Client: A phenylalanine on one of the target's strands sits in the middle of this site, with acidic residues close by. The target is the sporulation protein YabP from a Bacillota bacterium, possibly just one domain of it.

Target sequence: MRGGNSDHNLTVVNREQVVVSGVAAVASFDDQEIVLETELGSLTIRGEELHIKQLDLDSGRFAVDGLVNALIYSGRTGRQASRGRSRGGFLDRLLR

Starting antibody Fv: VH: EVQLQQSGAELVKPGASVKLSCTSSGFTYIFNFMQWVKQRPEEGLEWIGRIIPHNGRTKYDPKFQGKATITVDTSSNTAYLQLNSLTSEDTALYYCTRFHISRKLQDFYWGQGTLVTVSA VL: DIQMTQSPASLSASVGETVTITCRASGNVLGFLSWFQQKQGKSPQLLVYSGSYLADGVPSRFSGSGSGTQYSLKINSLQPEDFGTYYCQHLLSPIGTFGGGTKLEIK

Folding the sequences together gives this model.
């Protein structure tokens, strides 16, 4: 077992399901937007009628159903991104 | 150290409105939830609703639709609960909470509570 | 809507006893379940998050377990400071639904 690292994968099926591995947290969610923390940064899933179908933070697996409109990474690449909190960086200011 | 500081006690008349505040300090997550919880004397906890600060979207328990309005000012890290058309049923202690959902971190905080007393 | 049924509503126990409090959800809450302790006159405090993880500073005599629709809080070897009211809350939609509470009193 890797100490402190997890592979991150993202699969979009028919724009109706997103499956994500390497998830450390579900930072916020509603039926239009889900924000996940990963080792590689925050991942924002935007869509319509989003419903969380699976969450297993031991394995880092997450699944959501719904119409997928956007998948947006923010933060830096590399090993620190998923542990980082949003700190008001340039991209965060633009997205506000 | 994270702290949620709520506004002071309110004594108000039936039919009035009140706006309670909850200011966070030390909480640095941009992606999180803020929620409000009601507790009448000698009773359990009732969920009122929550707001997602970065997008402003709210959800309410149906029994509080029309009664409660939750807003946030992200520049001051302050959430608000407005209660309208107050009656004696609204006499309660009101808590705010703020949290980030994580299996590996315990980031769930409670304010100290604000007592609202509705009295003729 | 996912409803929470917490039992028992009240419980009388002696220092040194072991007690168990349960919460049952009407649907799968996917591990989005927390336990809180509220002492008289104080705000609730987090004891257990994600069903089984202890919050910082919580003694190991507390343990949470369960998955899906059924969750339990166990308190081994009760201490005087453990008396108070306990609540579960699921954090899945609708967000924030609490159990009815369990008042734990000294016998």
């Amino acid at each position: 077992m890797r100490g402190g690292n997890s592979d991150h994968n993202l699969t979009v099926v028919n724009r109706e399901q997103v499956v994500v591995s390497g998830v450390a947290a579900v930072a916020s969610f509603d039926d239009q937007e889900i924000v996940l923390e990963t080792e590689l940064g925050s991942l924002t899933i935007r869509g319509e009628e989003l419903h969380i179908k699976q969450l297993d933070l031991d394995s880092g697996r997450f699944a959501v159903d719904g119409l997928v409109n956007a998948l947006i990474y923010s933060g830096r690449t590399g090993r620190q991104a998923s542990r980082g909190r949003s700190r008001g960086g340039f991209l965060d200011r633009l997205l506000r | 150290e994270v702290q949620l500081q709520q506004s002071g006690a309110e004594l108000v008349k039936p039919g009035a409105s009140v706006k309670l505040s909850c200011t966070s300090s030390g909480f640095t997550y941009i992606f999180n939830f803020m929620q409000w919880v009601k507790q009448r004397p000698e009773e359990g906890l009732e969920w009122i609703g929550r707001i997602i600060p970065h997008n402003g979207r709210t959800k309410y328990d149906p029994k509080f639709q029309g009664k409660a309005t939750i807003t946030v000012d992200t520049s001051s890290n302050t959430a608000y609960l407005q209660l309208n058309s107050l009656t004696s049923e609204d006499t309660a202690l009101y808590y705010c909470t703020r949290f980030h959902i994580s299996r590996k971190l315990q980031d769930f905080y409670w304010g100290q509570g604000t007592l609202v007393t509705v009295s003729a | 809507d996912i409803q929470m049924t917490q039992s028992p509503a009240s419980l009388s126990a002696s220092v040194g006893e072991t007690v168990t409090i349960t919460c049952r959800a009407s649907g799968n809450v996917l591990g989005f379940l927390s336990w809180f302790q509220q002492k008289q006159g104080k705000s609730p405090q987090l004891l257990v998050y994600s069903g089984s993880y202890l919050a910082d500073g919580v003694p190991s005599r507390f343990s949470g377990s369960g998955s899906g629709t059924q969750y339990s809080l166990k308190i081994n070897s009760l201490q005087p400071e453990d008396f108070g009211t306990y609540y579960c809350q699921h954090l899945l939609s609708p967000i924030g639904t609490f159990g009815g509470g369990t008042k734990l009193e000294i016998k």

How should I read your answers?

Consultant: All structures and outcomes here are computational predictions, and nothing is measured in a lab. HC and LC mark the antibody's heavy and light chains, each numbered sequentially; residues without a prefix are the target's. Each step is compared with the baseline, the best design so far.

Client: What does HC His54Tyr + HC Ser102Ile + LC Ser93Thr do?

Consultant: It scores above the start and becomes the baseline. In CDR-H3, HC Ile102 rests against Ala25 and Leu94, plausibly burying greasy surface that serine cannot. In CDR-H2, HC Tyr54 trades histidine's hydrogen bond to Glu33 for contact with Ala27 and Ser28. LC Thr93 only grazes Phe29. The antibody also repositions, and no one swap can take the credit.

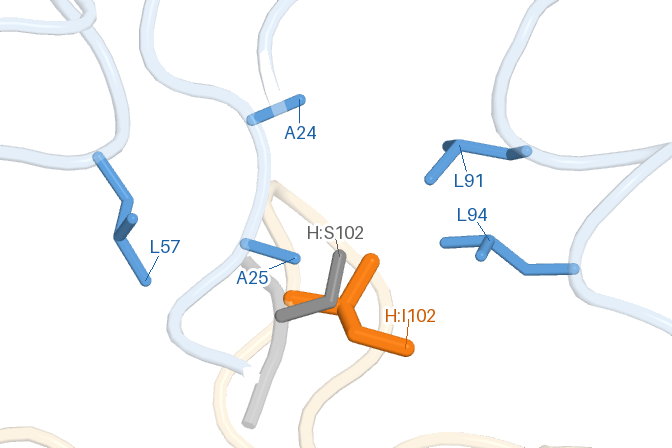
HC Ser102Ile near Ala25 and Leu94, with the old side chain gray, the new one orange and target residues blue. In every panel, a dashed line is a polar contact in that particular model; some don't hold up in repeat predictions, and the text doesn't count them.

Client: And HC Tyr54Met + HC Ile101Thr + LC Tyr53Asp?

Consultant: The modelled interaction gets weaker. HC Met54 leaves Ala27 and Ser28, while HC Thr101 in CDR-H3 still touches Val26 but loses the backbone hydrogen bond to it. In CDR-L2, LC Asp53 gives up tyrosine's hydrogen bond to Asp58, and the two acids may repel. Any of these could matter.

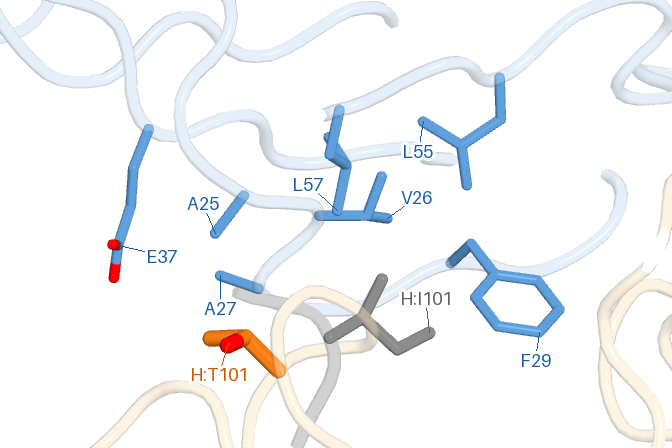
HC Ile101Thr with Val26, Ala27 and nearby target residues.

Client: How about HC Ile52Ser + HC Ile101Leu?

Consultant: The predicted effect is positive, and both swaps carry forward. In CDR-H2, HC Ser52 stays against Ser28 and adds a hydrogen bond to the Ala27 backbone. HC Leu101 keeps its backbone bond with Val26 and also reaches Leu57. HC Phe33 gains Val26 and Ala27, suggesting a snugger fit along the strand.

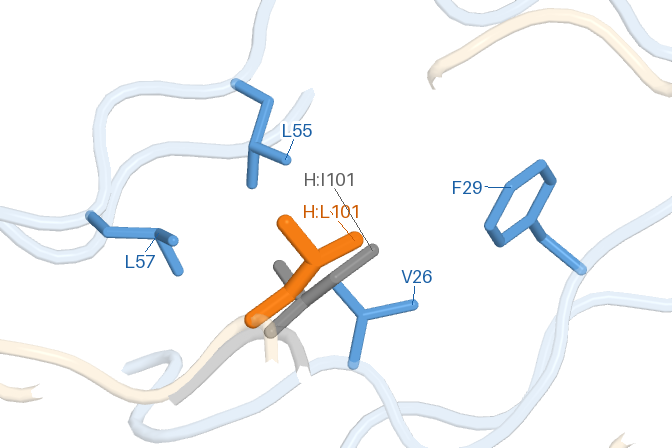
HC Ile101Leu among Val26, Phe29, Leu55 and Leu57.

Client: What happens with HC Arg57Glu?

Consultant: It scores far below the baseline. This CDR-H2 arginine forms salt bridges with Asp30 and Glu33. Glutamate finds a hydrogen bond to Ser28, but loses both bridges and puts negative charge beside Glu33, which probably explains the altered pose.

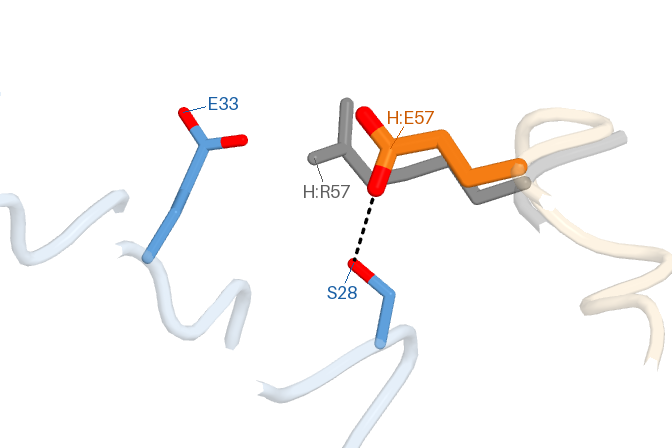
HC Arg57Glu near Ser28 and Glu33, with the old binder laid onto the new pose.

Client: Take HC Phe31Arg + HC Arg50Val + HC Arg103Leu.

Consultant: This is predicted to weaken binding greatly. No reliable placement emerges, so I can only say what is at stake. In the baseline, HC Phe31 in CDR-H1 lies against Ala27 and Glu37, HC Arg50 in CDR-H2 touches Phe29, and HC Arg103 in CDR-H3 forms a salt bridge with Glu39. The swaps remove a ring and that bridge together, so their shares are unknown.

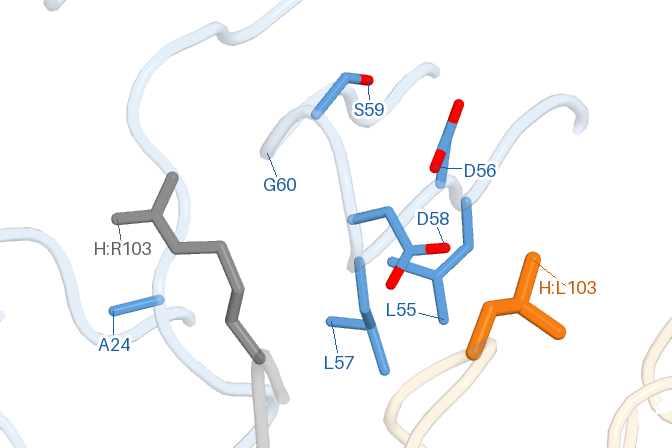
HC Arg103Leu near Ala24, Leu57 and Asp58, with the variant laid onto the earlier design's pose.

Client: And HC Ser52Arg?

Consultant: The modelled interaction gets much weaker. Arginine keeps serine's contacts with Ala27 and Ser28, so those don't explain it. The antibody moves, however, and HC Tyr54 loses Ala27 and Val35. Perhaps the long side chain disturbs how its neighbours sit.

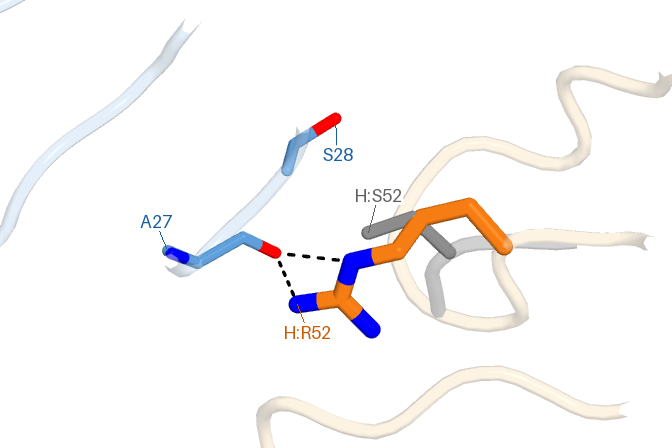
HC Ser52Arg beside Ala27 and Ser28.

Client: What about HC Tyr29Ser + HC Ser52Asn?

Consultant: The predicted effect is strongly negative. In CDR-H1, HC Ser29 loses tyrosine's contact with Leu95. HC Asn52 bonds to Asp30 instead of the Ala27 backbone, and HC Phe33 slips off Val26 and Ala27. Both lost hydrophobic contact and displacement from the strand may contribute.

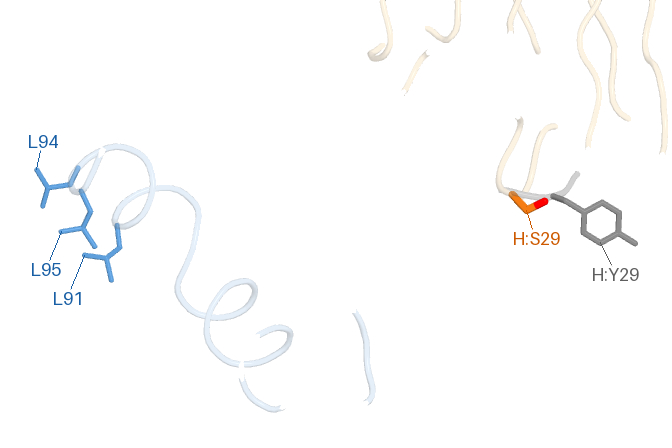
HC Tyr29Ser near Leu91, Leu94 and Leu95.

Client: How does HC Ile30Leu + HC Phe33Tyr fare?

Consultant: This CDR-H1 pair scores below the baseline. HC Leu30 loses isoleucine's packing and backbone hydrogen bond with Leu94. HC Tyr33 gains hydrogen bonds to Ser28 and the Phe29 backbone, but gives up Val26 and Ala27. The new polar contacts apparently don't repay the losses.

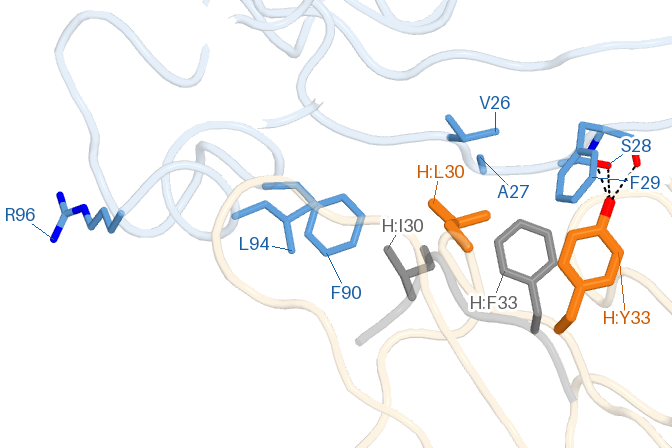
HC Phe33Tyr and HC Ile30Leu, with Val26 through Phe29, Leu94 and Arg96.

Client: And LC Phe32Tyr + LC Tyr53Gly?

Consultant: The prediction is essentially unchanged, so the baseline stays. Either ring at LC position 32, in CDR-L1, rests on Leu55. LC Tyr53 by now only brushes Asp58, so removing its side chain probably costs little.

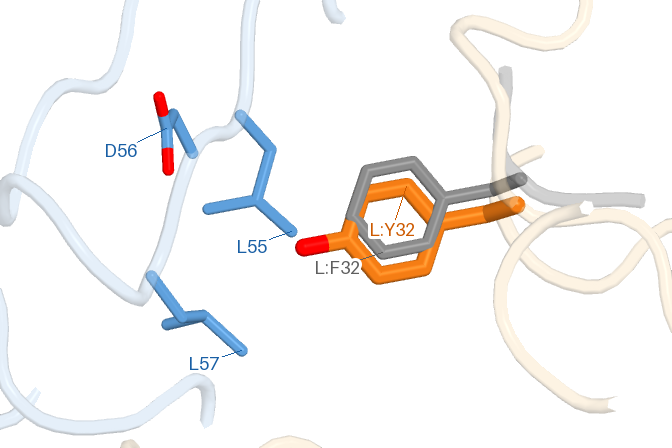
LC Phe32Tyr near Leu55, Asp56 and Leu57.

Client: What does LC Tyr53Lys do?

Consultant: It is predicted to strengthen binding and joins the baseline. Lysine turns that glancing contact into a salt bridge with Asp58, supplying a complementary charge that tyrosine, glycine and aspartate lack. Farther away, HC Thr28 gains a backbone bond with Arg96, and HC Tyr29 gains Leu91 and Leu94, so the bridge may not be the whole reason.

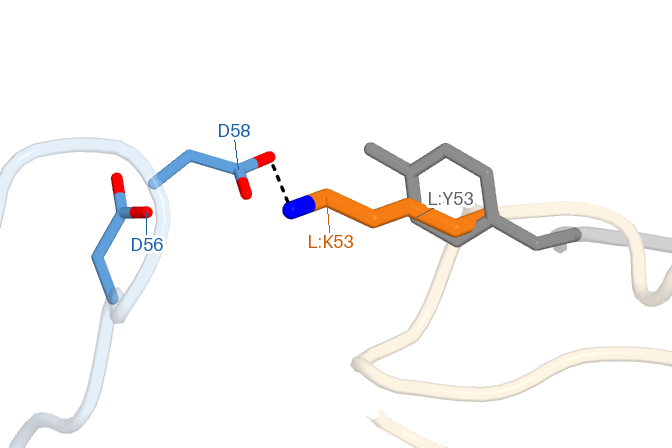
LC Tyr53Lys near Asp56 and Asp58.

Client: How about HC Phe33Ile + LC Pro94Gln?

Consultant: The modelled interaction gets weaker. Where phenylalanine spans Val26 through Phe29, HC Ile33 only skims Ser28 and Phe29. In CDR-L3, LC Gln94 keeps proline's contact with Asp31, bonds to that residue's backbone and reaches Asp30, seemingly without compensating.

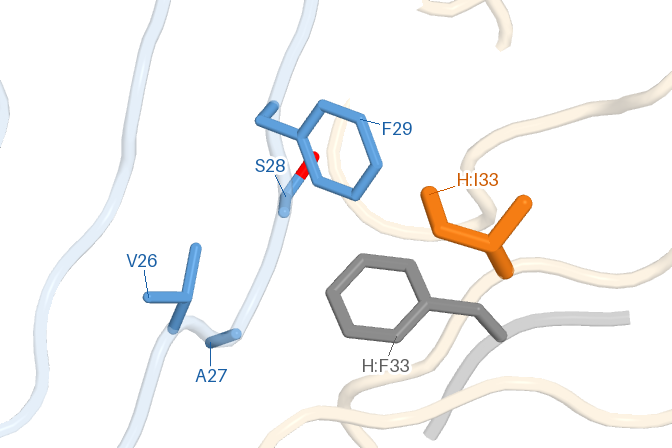
HC Phe33Ile alongside Val26, Ala27, Ser28 and Phe29.

Client: And HC Arg103Ala?

Consultant: It scores below the baseline. Alanine preserves the backbone bond with Ala24, but loses the Glu39 salt bridge and the hydrogen bonds to the Val23 and Leu57 backbones. Arginine's long, charged side chain appears to tie these parts of the site together.

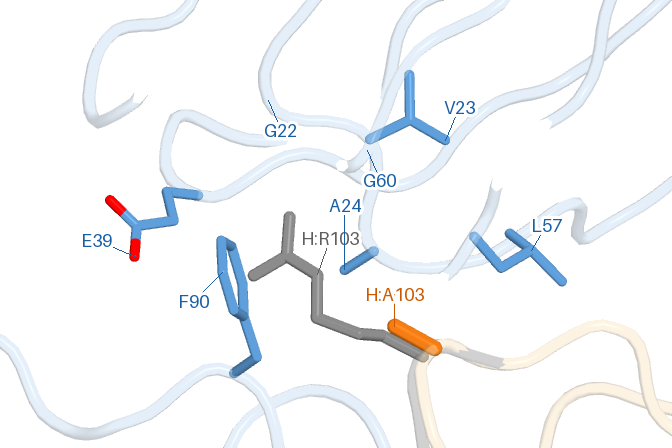
HC Arg103Ala among Val23, Ala24, Glu39 and Leu57.

Client: What of HC Tyr29Arg + HC Ile30Met + HC Phe33Leu?

Consultant: The predicted effect is negative. HC Arg29 leaves Leu91, Leu94 and Leu95 for Arg96, bonding to its backbone. HC Met30 holds no lasting contact, and HC Leu33 keeps only Phe29. Together they strip much of CDR-H1's hydrophobic packing, a likely cause.

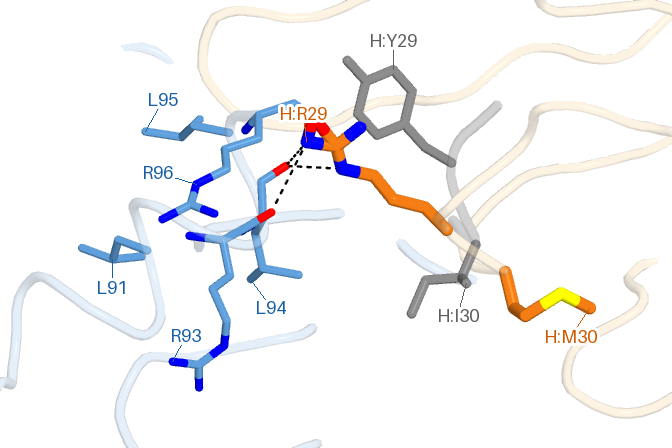
HC Tyr29Arg and HC Ile30Met near Leu91, Leu94, Leu95 and Arg96.

Client: And HC Ile30Thr + HC Gln106Thr?

Consultant: The pair is predicted to weaken binding. HC Thr30 loses Leu94 and Arg96, just grazing Arg93, while the shorter HC Thr106 in CDR-H3 scarcely reaches glutamine's partner, Leu57. Threonine branches like isoleucine but is smaller and polar, probably a poorer match for leucine.

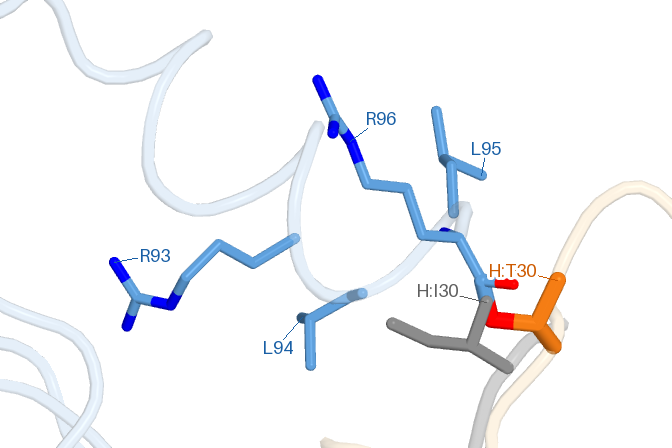
HC Ile30Thr near Arg93, Leu94, Leu95 and Arg96.

Client: What happens with HC Ile102Ser?

Consultant: Restoring the original serine scores below the baseline. It keeps Ala25 but loses Phe90 and Leu94. This isolates one swap from the first step and suggests that isoleucine helps by linking the strand to the hydrophobic helix.

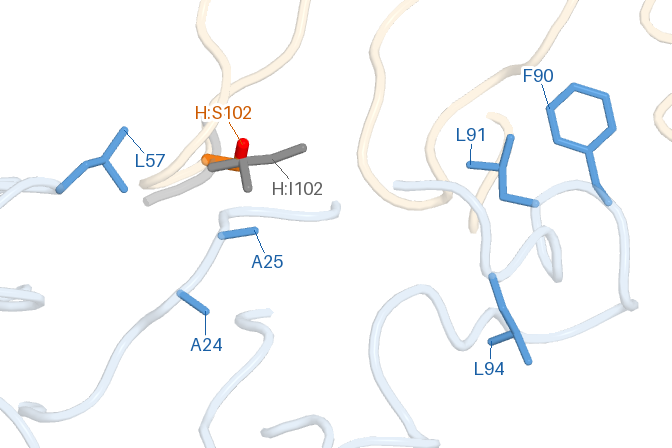
HC Ile102Ser near Ala25, Phe90 and Leu94.

Client: And HC Phe33Leu by itself?

Consultant: The modelled interaction gets weaker. Leucine holds Phe29 but misses Val26, Ala27 and Ser28, so greasiness without the broad ring seems insufficient. Contacts from CDR-H1 to Leu91 and Leu95 also disappear, but they do so after several unrelated swaps and may simply be fragile.

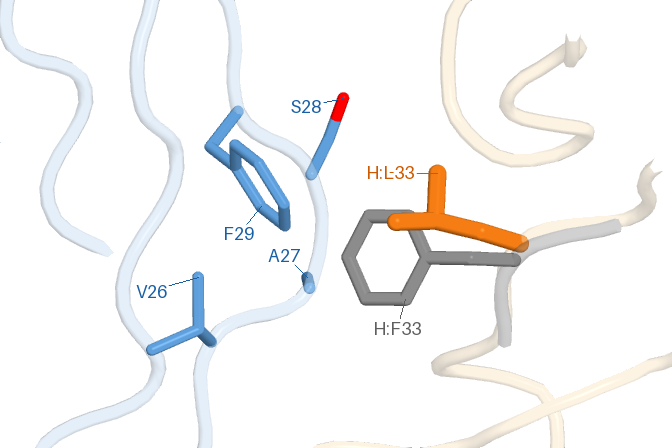
HC Phe33Leu alongside Val26, Ala27, Ser28 and Phe29.

Client: Which design comes out best overall?

Consultant: The one carrying HC Ile52Ser + HC His54Tyr + HC Ile101Leu + HC Ser102Ile + LC Ser93Thr + LC Tyr53Lys. It scores far above the start, with a confidently predicted interface.

Its sequence: VH: EVQLQQSGAELVKPGASVKLSCTSSGFTYIFNFMQWVKQRPEEGLEWIGRISPYNGRTKYDPKFQGKATITVDTSSNTAYLQLNSLTSEDTALYYCTRFHLIRKLQDFYWGQGTLVTVSA VL: DIQMTQSPASLSASVGETVTITCRASGNVLGFLSWFQQKQGKSPQLLVYSGSKLADGVPSRFSGSGSGTQYSLKINSLQPEDFGTYYCQHLLTPIGTFGGGTKLEIK

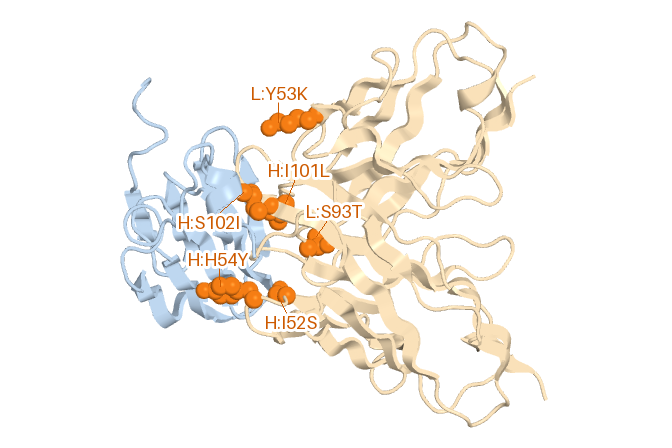
The whole final complex, with the target pale blue, the binder pale orange and side chains that differ from the start as orange spheres.

Client: So what does this target want from a binder?

Consultant: The predictions favor close packing along the Ala24 to Phe29 strand: phenylalanine at HC 33, a small serine at HC 52, and backbone hydrogen bonds from HC Leu101 and HC Arg103. They favor hydrophobic cover for Phe90, Leu91, Leu94 and Leu95, supplied by HC Ile102 and probably HC Tyr29 and HC Ile30, though those two change only alongside other swaps.

They also favor positive charges placed at the site's acids: HC Arg57 at Asp30 and Glu33, HC Arg103 at Glu39, and LC Lys53 at Asp58. What they disfavor is an acid facing those acids, arginine at HC 52, losing the ring at HC 33, and small polar side chains against the helix's leucines.